The target was ATP synthase subunit delta from Gluconacetobacter diazotrophicus.

Target sequence: MERPTVVSGGTTTISIASVANGLPGRYATALYELAADRWLLNEVLPQAEALRGLIDGNADFRALLSDRTLDIKDITRALLAVLDAQGFGATIRHFVGVIARNRRLSQLPAILDALRAIAAAKRGEEVAEVVSAQPLTDLQRVQLQSRLAEAGYSRVNIQERVDAALLGGLVVRVGARLYDTSLRSRLTRLHHAMKGAA

Starting minibinder sequence: SEEEEEKEEKQFKKNLEFFKEKFEEWLEEQGIDLDDFMSPEDKEELEEMMEEAVEYFMEEYGGDMEEYLKEFDLFLELFKAVFRAEFGDLLQ

A model of the two together, with the target as the first chain:
């Protein structure tokens, strides 16, 4: 009576590992890490979902992904024009362009599926190592958690360490990523630099 | 015209040299020596991938990579991602 084979759907860890392996998984991992490094997960992950939906809902778009008769430069131009018109950001658009030129367009749906699985696995608690010259106040801790959530780390376990030799400022590590500046000074300078770049 | 083709080919070679320089700097920072794990065929494939990336960049920005450093930075990061995806098994 027992169903010995109906399994893969019931074990999320197995499904994630299976999808994260192989070429689509390697592309998805690399895109995830790039977005995390640039603090763009909150932009890239929703856009990847939107792109996956565009593929499912648009037969003409799917035809471009599998077309073998058109010049790849023309296919790439058409795809990027659609993505631009739909409001996709530079990271997603140029990711599609680069994989198109590397003849991996047929992998795009699988890459996006793998990215969803990786993102779901990462929605488990992330650990942020924080080094500061003095213990963080409760207000500073809340502000740090809010900034991390805006960057796409909505569930973060902060592990604090005090190092007076830091002289002032804040070092934040999430995984292999390092963010090194005072929280107050960085927020102020980042806002001004973005406005002044225009 | 023949003048425009020569200009584009010169720009392509300049951009390719710049791109290769920055990618090789990154490889050194990571402690990656391609000779340790890539066959001649893999290296040829990587060269072709770099050429396609430069052509794509020139089609999108129409110019000198050194004049578009912000865009180049994103582009180089995307190429590193593709490199890890295509050759990541060899790096283990």
């Amino acid at each position: 009576m027992e169903r010995p084979t109906v399994v893969s759907g019931g074990t999320t860890t197995i499904s994630i590992a299976s999808v994260a392996n192989g070429l689509p998984g390697r592309y998805a991992t690399a895109l995830y890490e790039l977005a995390a490094d640039r603090w763009l997960l909150n932009e890239v992950l929703p856009q990847a979902e939107a792109l996956r939906g565009l593929i499912d809902g648009n037969a003409d778009f799917r035809a471009l992904l599998s077309d073998r008769t058109l010049d790849i430069k023309d296919i790439t131009r058409a795809l990027l024009a659609v993505l631009d018109a739909q409001g996709f950001g530079a990271t997603i658009r140029h990711f599609v362009g680069v994989i198109a030129r590397n003849r991996r367009l047929s992998q795009l749906p699988a890459i996006l599926d793998a990215l969803r699985a990786i993102a779901a696995a990462k929605r488990g608690e992330e650990v942020a190592e924080v080094v500061s010259a003095q213990p963080l106040t409760d207000l500073q801790r809340v502000q740090l958690q809010s900034r991390l959530a805006e960057a796409g780390y909505s569930r973060v376990n902060i592990q604090e360490r005090v190092d007076a030799a830091l002289l002032g400022g804040l070092v934040v590590r999430v995984g292999a990523r390092l963010y090194d500046t005072s929280l107050r000074s960085r927020l102020t300078r980042l806002h001004h630099a973005m406005k002044g770049a225009a | 015209s023949e003048e425009e083709e020569e200009k584009e080919e010169k720009q392509f070679k300049k951009n390719l040299e710049f791109f290769k320089e920055k990618f090789e700097e990154w490889l050194e920072e990571q402690g990656i020596d391609l000779d340790d794990f890539m066959s001649p065929e893999d290296k040829e494939e990587l060269e072709e991938m770099m050429e396609e990336a430069v052509e794509y960049f020139m089609e999108e920005y129409g110019g000198d990579m050194e004049e578009y450093l912000k865009e180049f930075d994103l582009f180089l990061e995307l190429f590193k991602a593709v490199f890890r995806a295509e050759f990541g098994d060899l790096l283990q």

All structures and outcomes described here were predicted computationally, and none was tested by experiment.

## Variant 1: p.Ala85Glu

Computed binding went down sharply with the binder mutation p.Ala85Glu. In helix 3, Ala85 had rested against target Arg26 and Tyr27, with a backbone hydrogen bond to Arg26. The mutant docked differently, pairing Glu85 with target Arg184, which suggested that glutamate did not fit the original site. The starting sequence remained the working design.

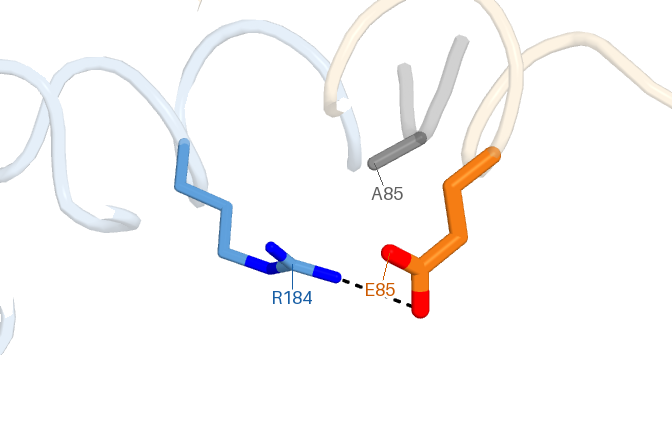
Binder p.Ala85Glu with target Arg184, the old binder superposed on the new pose (old side chain gray, new orange, target residues blue). In every panel, a dashed line is a polar contact in that particular model; the text goes by what most predictions agree on, which may be fewer bonds.

## Variant 2: p.Glu55Asp

In helix 2, p.Glu55Asp was predicted to improve binding and entered the working design. The shorter acid kept the salt bridges to target Lys73 and Arg101. Binder Glu59 gained a bridge to target Arg77, although binder Val82 lost contact with target Val98. Aspartate may have arranged the helix's negative charges better against this basic patch.

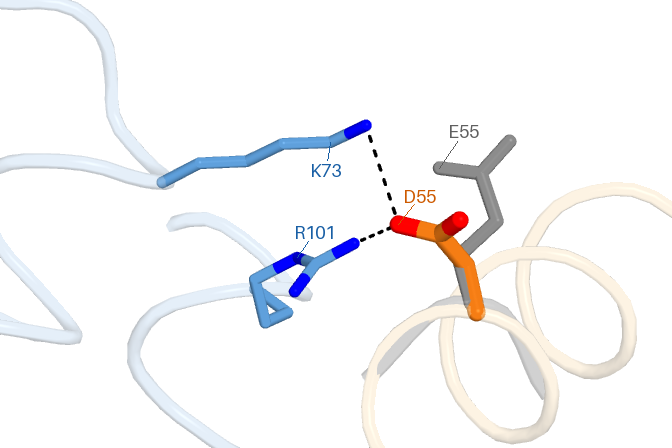
Binder p.Glu55Asp with target Lys73 and Arg101.

## Variant 3: p.Ala85Gly

The mutation p.Ala85Gly left computed binding about the same and was not retained. Glycine gave up the packing against target Arg26 and Tyr27 but preserved the backbone hydrogen bond to Arg26, so the alanine methyl group appeared dispensable.

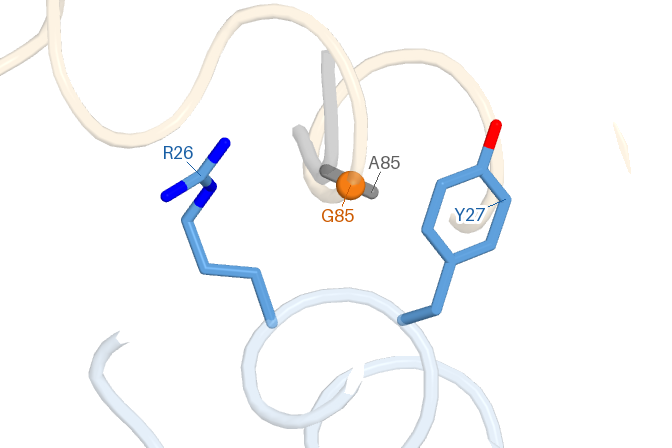
Binder p.Ala85Gly with target Arg26 and Tyr27.

## Variant 4: p.Asp55Gln

The p.Asp55Gln variant was expected to be a weaker binder and was discarded. Neutral glutamine only grazed target Arg101, whereas aspartate had formed salt bridges with it and with Lys73. Binder Glu59 also lost its bridge to target Arg77. New packing elsewhere apparently could not replace these charge pairs.

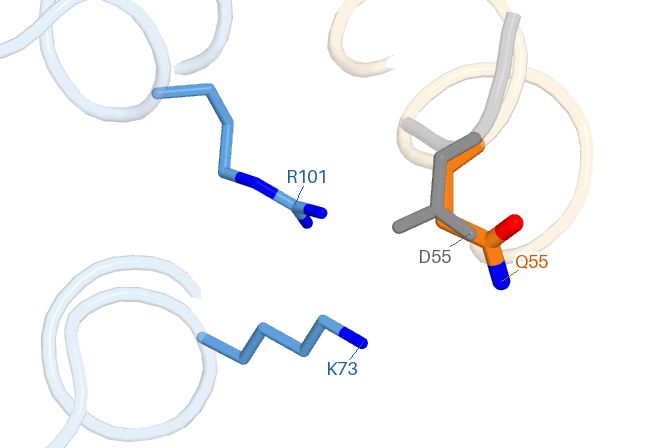
Binder p.Asp55Gln with target Lys73 and Arg101.

## Variant 5: p.Ala85Asp

Introducing p.Ala85Asp was predicted to impair binding severely, and the mutation was rejected. The binder could not be placed reliably, leaving no new contacts to interpret. As with glutamate, a larger, charged side chain seemed unsuited to the close approach to target Arg26 and Tyr27, despite the arginine's positive charge.

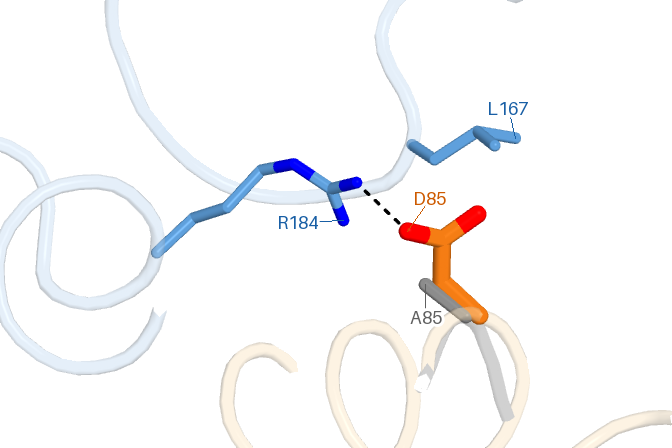
Binder p.Ala85Asp with target Leu167 and Arg184, the old binder superposed on the new pose.

## Variant 6: p.Ala81Val

Computed binding went up slightly with p.Ala81Val, which was carried forward. Alanine at this helix 3 position had touched only target Ala30; valine also reached Leu31 and Leu34, probably covering this hydrophobic surface more fully. In addition, binder Arg84 gained a salt bridge to target Glu33, and binder Val82 regained contact with target Val98.

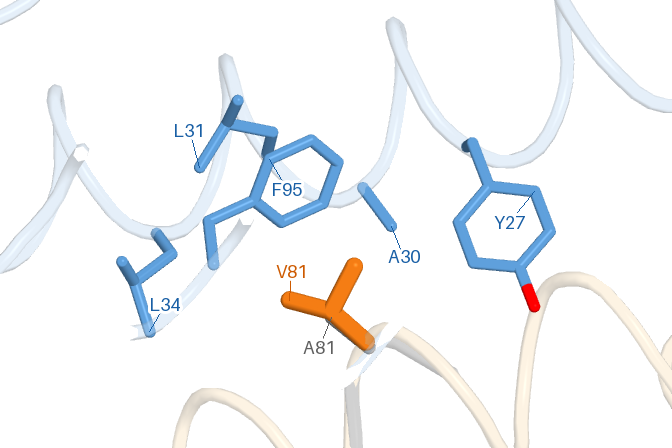
Binder p.Ala81Val with target Tyr27, Ala30, Leu31, Leu34 and Phe95.

## Variant 7: p.Tyr56Leu

The p.Tyr56Leu variant was expected to bind about as well as the working design, which stayed unchanged. From helix 2, Tyr56 had lain against target Thr76, Leu80, His94, Gly97, Val98 and Arg101 and hydrogen-bonded to His94. Leucine kept only the contacts with Gly97, Val98 and Arg101. That nonpolar packing, perhaps helped by new packing between binder Tyr61 and target His94, appeared sufficient.

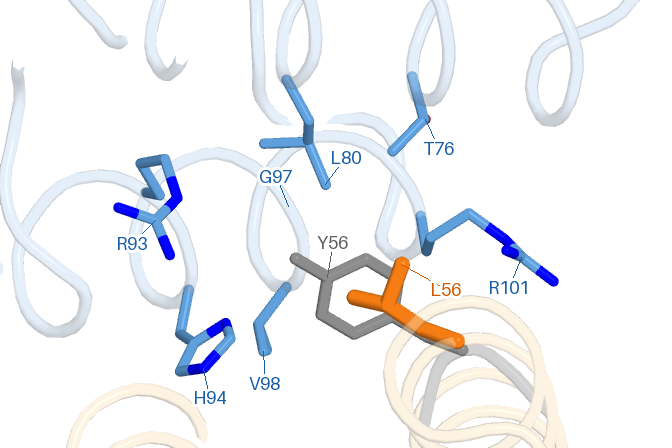
Binder p.Tyr56Leu with target residues including His94, Gly97, Val98 and Arg101.

## Variant 8: p.Tyr61Trp

Predicted binding was essentially unaffected by p.Tyr61Trp, and tyrosine stayed at this helix 2 position. Tryptophan replaced a hydrogen bond to target His94 with packing against the same residue, apparently an even exchange.

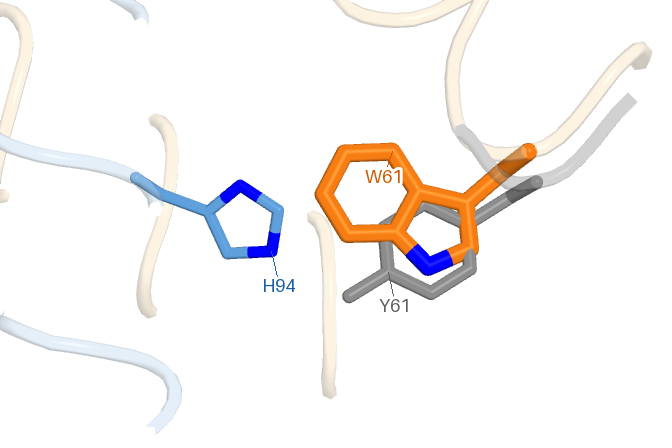
Binder p.Tyr61Trp with target His94.

## Variant 9: p.Tyr56Asp

With p.Tyr56Asp, computed binding fell steeply, and the variant was dropped. Aspartate formed a salt bridge with target Arg101 but lost tyrosine's other partners. Binder Glu52 and Asp55 lost their own bridges to that arginine, and Asp55 its bridge to target Lys73. The added acid probably competed with its neighbors while leaving a hydrophobic surface uncovered.

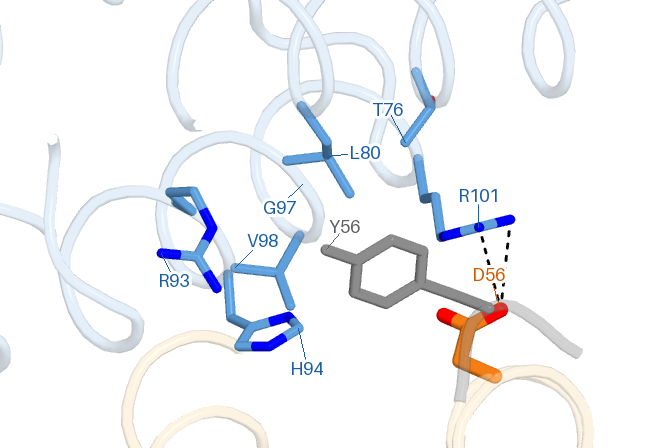
Binder p.Tyr56Asp with target residues including Leu80, His94, Val98 and Arg101.

## Variant 10: p.Asp55Glu

The reversion p.Asp55Glu was predicted to impair binding slightly, so aspartate remained. Both acids paired with target Lys73 and Arg101, but with glutamate, binder Glu59 lost its bridge to target Arg77 and binder Asp89 its bridge to target Arg26. Together with variant 2, this suggested that side-chain length acted through other contacts, particularly those of Glu59.

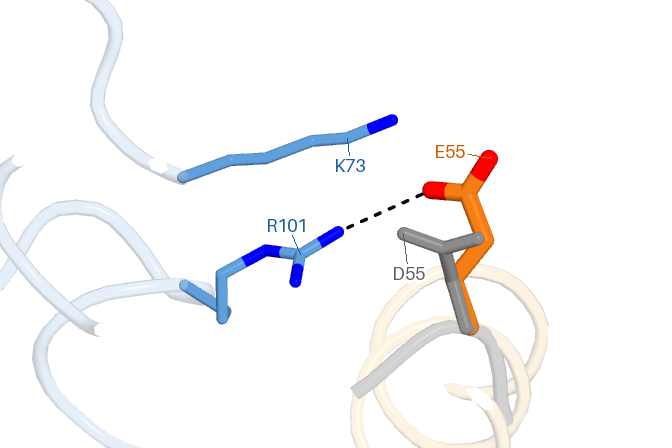
Binder p.Asp55Glu with target Lys73 and Arg101.

## Variant 11: p.Leu74Asp

The helix 3 mutation p.Leu74Asp was expected to give a weaker binder and was not adopted. Leucine's packing against target Ala90 and Thr91 gave way to a salt bridge with target Arg38, while binder Arg84 lost its bridge to target Glu33. The new charge pair seemingly did not compensate for these losses.

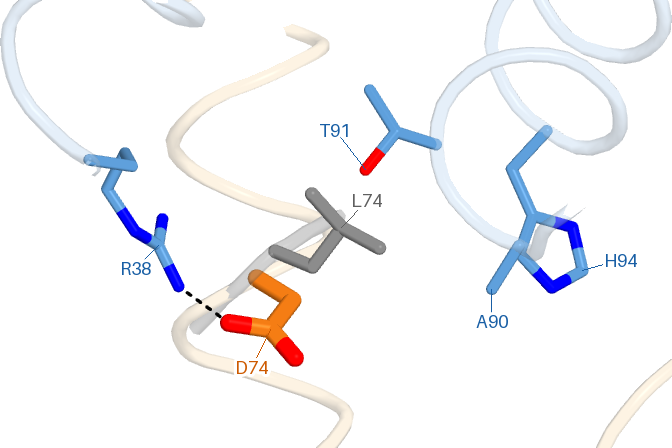
Binder p.Leu74Asp with target Arg38, Ala90, Thr91 and His94.

## Variant 12: p.Tyr56Ser and p.Glu59Trp

Together, p.Tyr56Ser and p.Glu59Trp were predicted to impair binding greatly, and neither was kept. No dependable binding mode emerged. Removing the broad packing of Tyr56 and the bridges from Glu59 to target Arg77 and Arg101 could each have contributed, but the effects could not be separated.

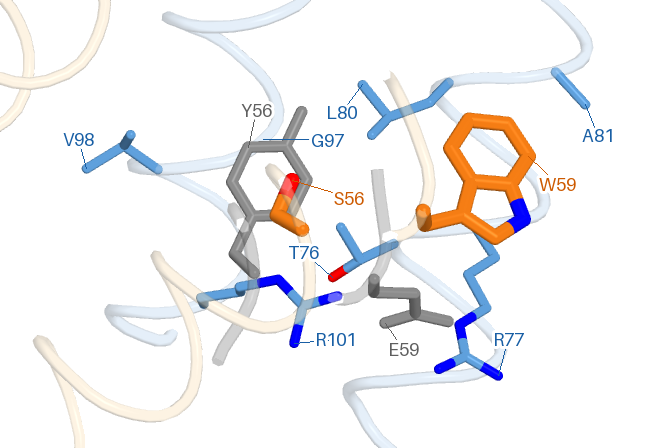
Binder p.Tyr56Ser and p.Glu59Trp with target residues including Arg77, Leu80, Val98 and Arg101.

## Variant 13: p.Tyr56Asn

Computed binding went down with p.Tyr56Asn, which was set aside. Asparagine touched and hydrogen-bonded to target Arg101 but reached none of tyrosine's other partners. Because the similarly sized leucine had been tolerated, the loss of nonpolar contact around target Gly97 and Val98 was a plausible cause.

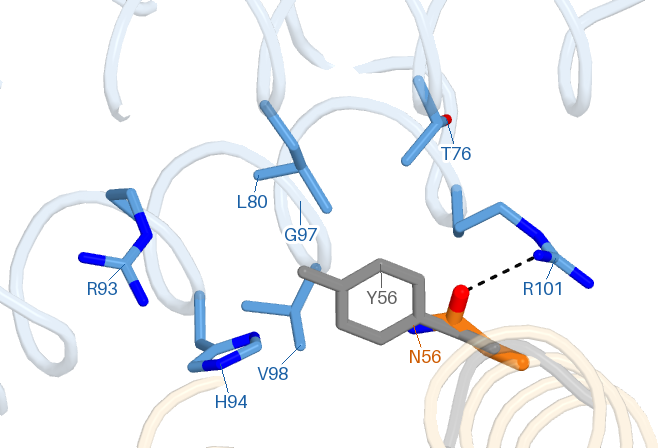
Binder p.Tyr56Asn with target residues including His94, Gly97, Val98 and Arg101.

## Variant 14: p.Phe75Met and p.Ala85Gly

The variant combining p.Phe75Met and p.Ala85Gly was expected to be a stronger binder and became the working design. In helix 3, Met75 kept phenylalanine's contact with target His94 but not with Val98, and Gly85 retained only the backbone hydrogen bond to target Arg26. Binder Val81 newly reached target Phe95, while binder Asp89 exchanged its salt bridge with target Arg26 for packing. The smaller residues may have let the helix settle differently. Glycine alone had been neutral in an earlier background, but methionine was never tested alone, so the gain could be assigned only to the pair.

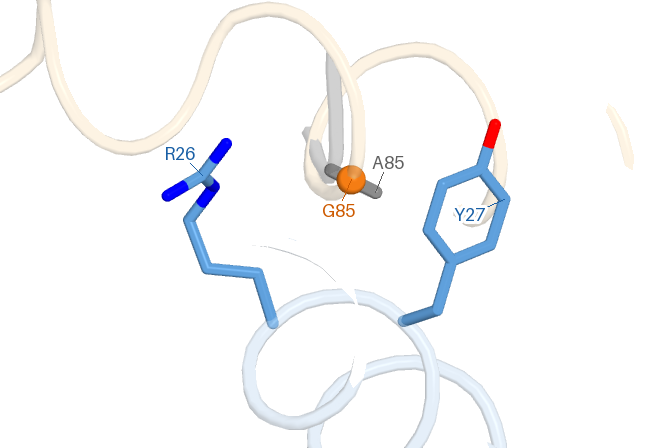
Binder p.Ala85Gly with target Arg26 and Tyr27.

## Variant 15: p.Tyr61His

The mutation p.Tyr61His made little difference to computed binding and was not carried forward. Histidine lost the hydrogen bond to target His94 and made no persistent contact of its own. Like the tryptophan result, this implied that the bond contributed little.

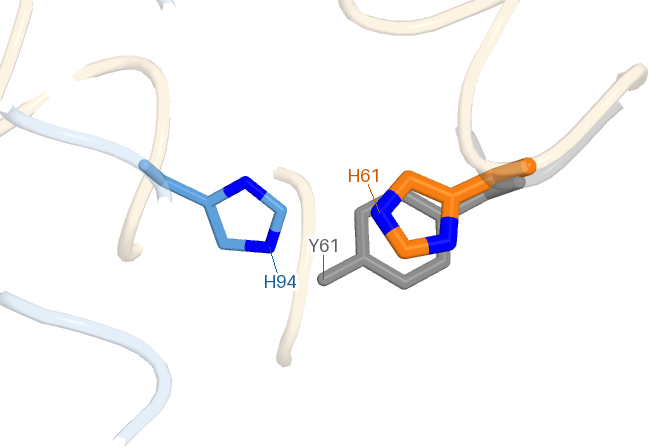
Binder p.Tyr61His with target His94.

## Variant 16: p.Met75Gln and p.Val81Trp

Pairing p.Met75Gln with p.Val81Trp was expected to give a much weaker binder, and both were rejected. Met75 had touched target His94, and Val81 target Ala30, Leu31, Leu34 and Phe95, but the mutant's placement was too uncertain for comparison. Tryptophan may have been too bulky, glutamine too polar, or both.

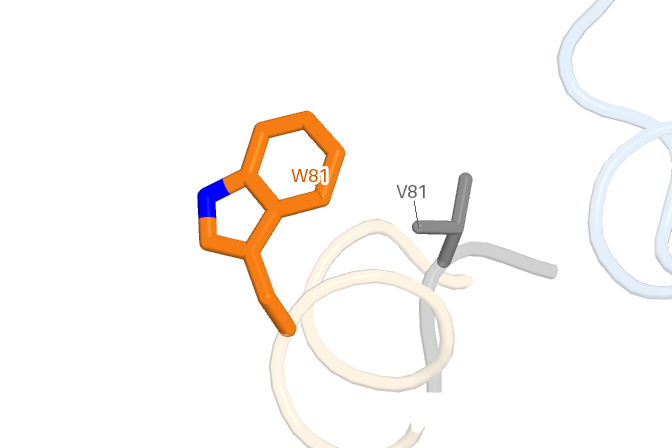
Binder p.Val81Trp, the old binder superposed on the new pose, with no target residue near enough to draw.

## Variant 17: p.Val82Ala

Computed binding held roughly steady with p.Val82Ala, and the working design kept valine. Alanine at this helix 3 position still met target Tyr27 but no longer reached Val98 or Asn102, suggesting that those further contacts were of minor importance.

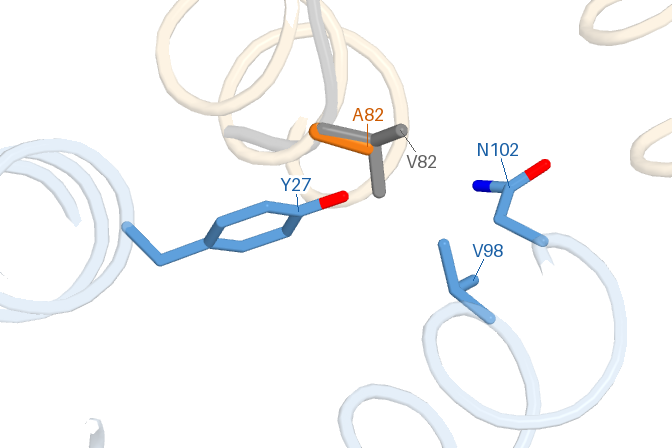
Binder p.Val82Ala with target Tyr27, Val98 and Asn102.

## Variant 18: p.Lys20Glu and p.Tyr56Phe

The combination of p.Lys20Glu and p.Tyr56Phe was predicted to impair binding and was discarded. Binder position 20, in helix 1, had no lasting target contact with either residue. Phe56 preserved most of tyrosine's packing but lost target Thr76 and the hydrogen bond to target His94. Leucine had lost these too without penalty, so the contacts did not readily explain the decline, and an indirect effect of Glu20 remained possible.

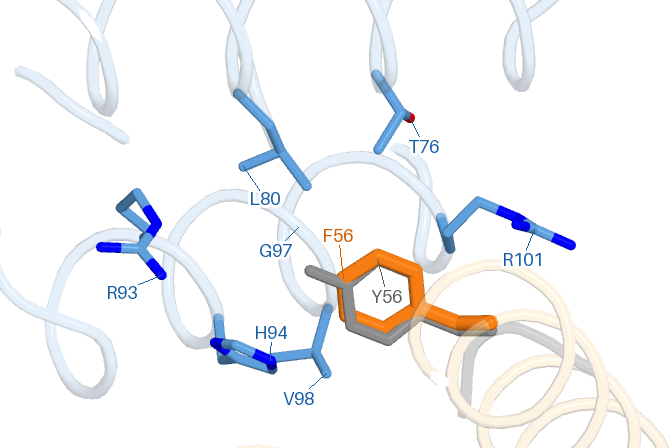
Binder p.Tyr56Phe with target residues including Thr76, Leu80, His94 and Arg101.

## Variant 19: p.Val81Phe

Computed binding went down markedly with p.Val81Phe, so valine was retained. Phenylalanine added contacts with target Tyr27, Val98 and Ile99 but lost Leu34. Elsewhere, binder Glu59, Tyr61 and Leu74 lost their respective interactions with target Arg101, His94 and Ala90. The ring may have been accommodated only by disturbing the rest of the interface.

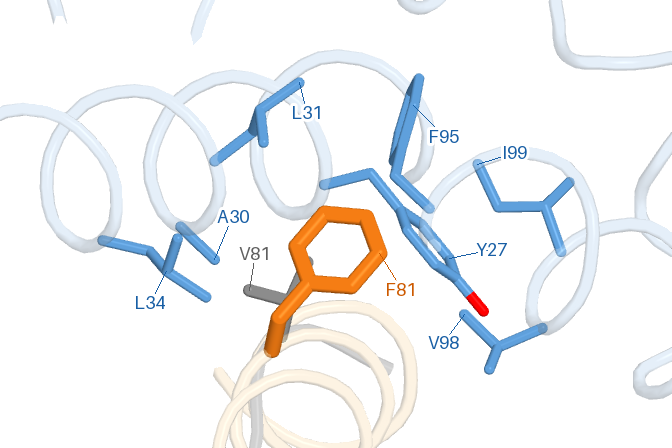
Binder p.Val81Phe with target residues including Tyr27, Leu34, Phe95, Val98 and Ile99.

## The final design and the target's preferences

The best design overall was variant 14, which carried p.Glu55Asp, p.Phe75Met, p.Ala81Val and p.Ala85Gly. It was expected to be a much stronger binder than the starting design, and its interface was modelled with confidence.

Final sequence: SEEEEEKEEKQFKKNLEFFKEKFEEWLEEQGIDLDDFMSPEDKEELEEMMEEAVDYFMEEYGGDMEEYLKEFDLMLELFKVVFRGEFGDLLQ

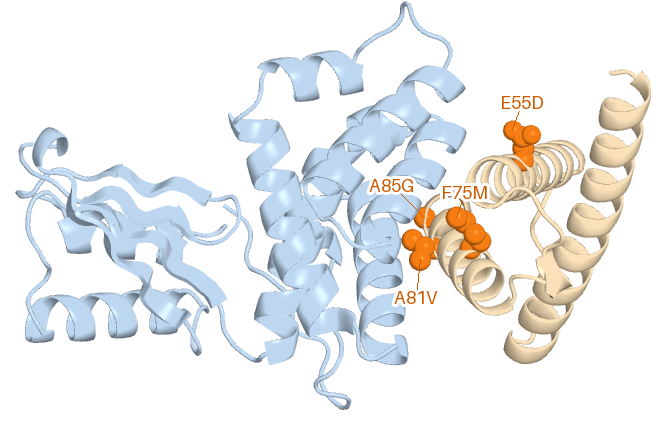
The final complex, with the target pale blue, the binder pale orange and the side chains that differ from the start as orange spheres.

On binder helix 2, the predictions favored acidic residues around a hydrophobic anchor. Glu52, Asp55 and Glu59 faced the basic patch formed by target Lys73, Arg77 and Arg101, and position 55 did better with aspartate than with glutamate or glutamine. Binder position 56 called for a substantial hydrophobic side chain against target Gly97, Val98 and Arg101. Tyrosine and leucine served about equally, whereas asparagine and especially aspartate lowered computed binding.

On binder helix 3, the predictions favored nonpolar side chains of suitable size. Leucine was preferred to aspartate at position 74, and Leu78, which was never varied, lay against target Leu34, His94 and Phe95. At binder position 81, valine was slightly better than alanine and far better than phenylalanine. Position 85 suited alanine or glycine, with a backbone hydrogen bond to target Arg26, and binder Met75 was favorable in combination with Gly85. Binder positions 61 and 82 tolerated the replacements tried.

The changes to avoid, according to the predictions, were removing the charge at binder position 55, placing a bulky aromatic ring at 81, and introducing acids at 56, 74 or 85, even though a target arginine lay near each of those last three positions.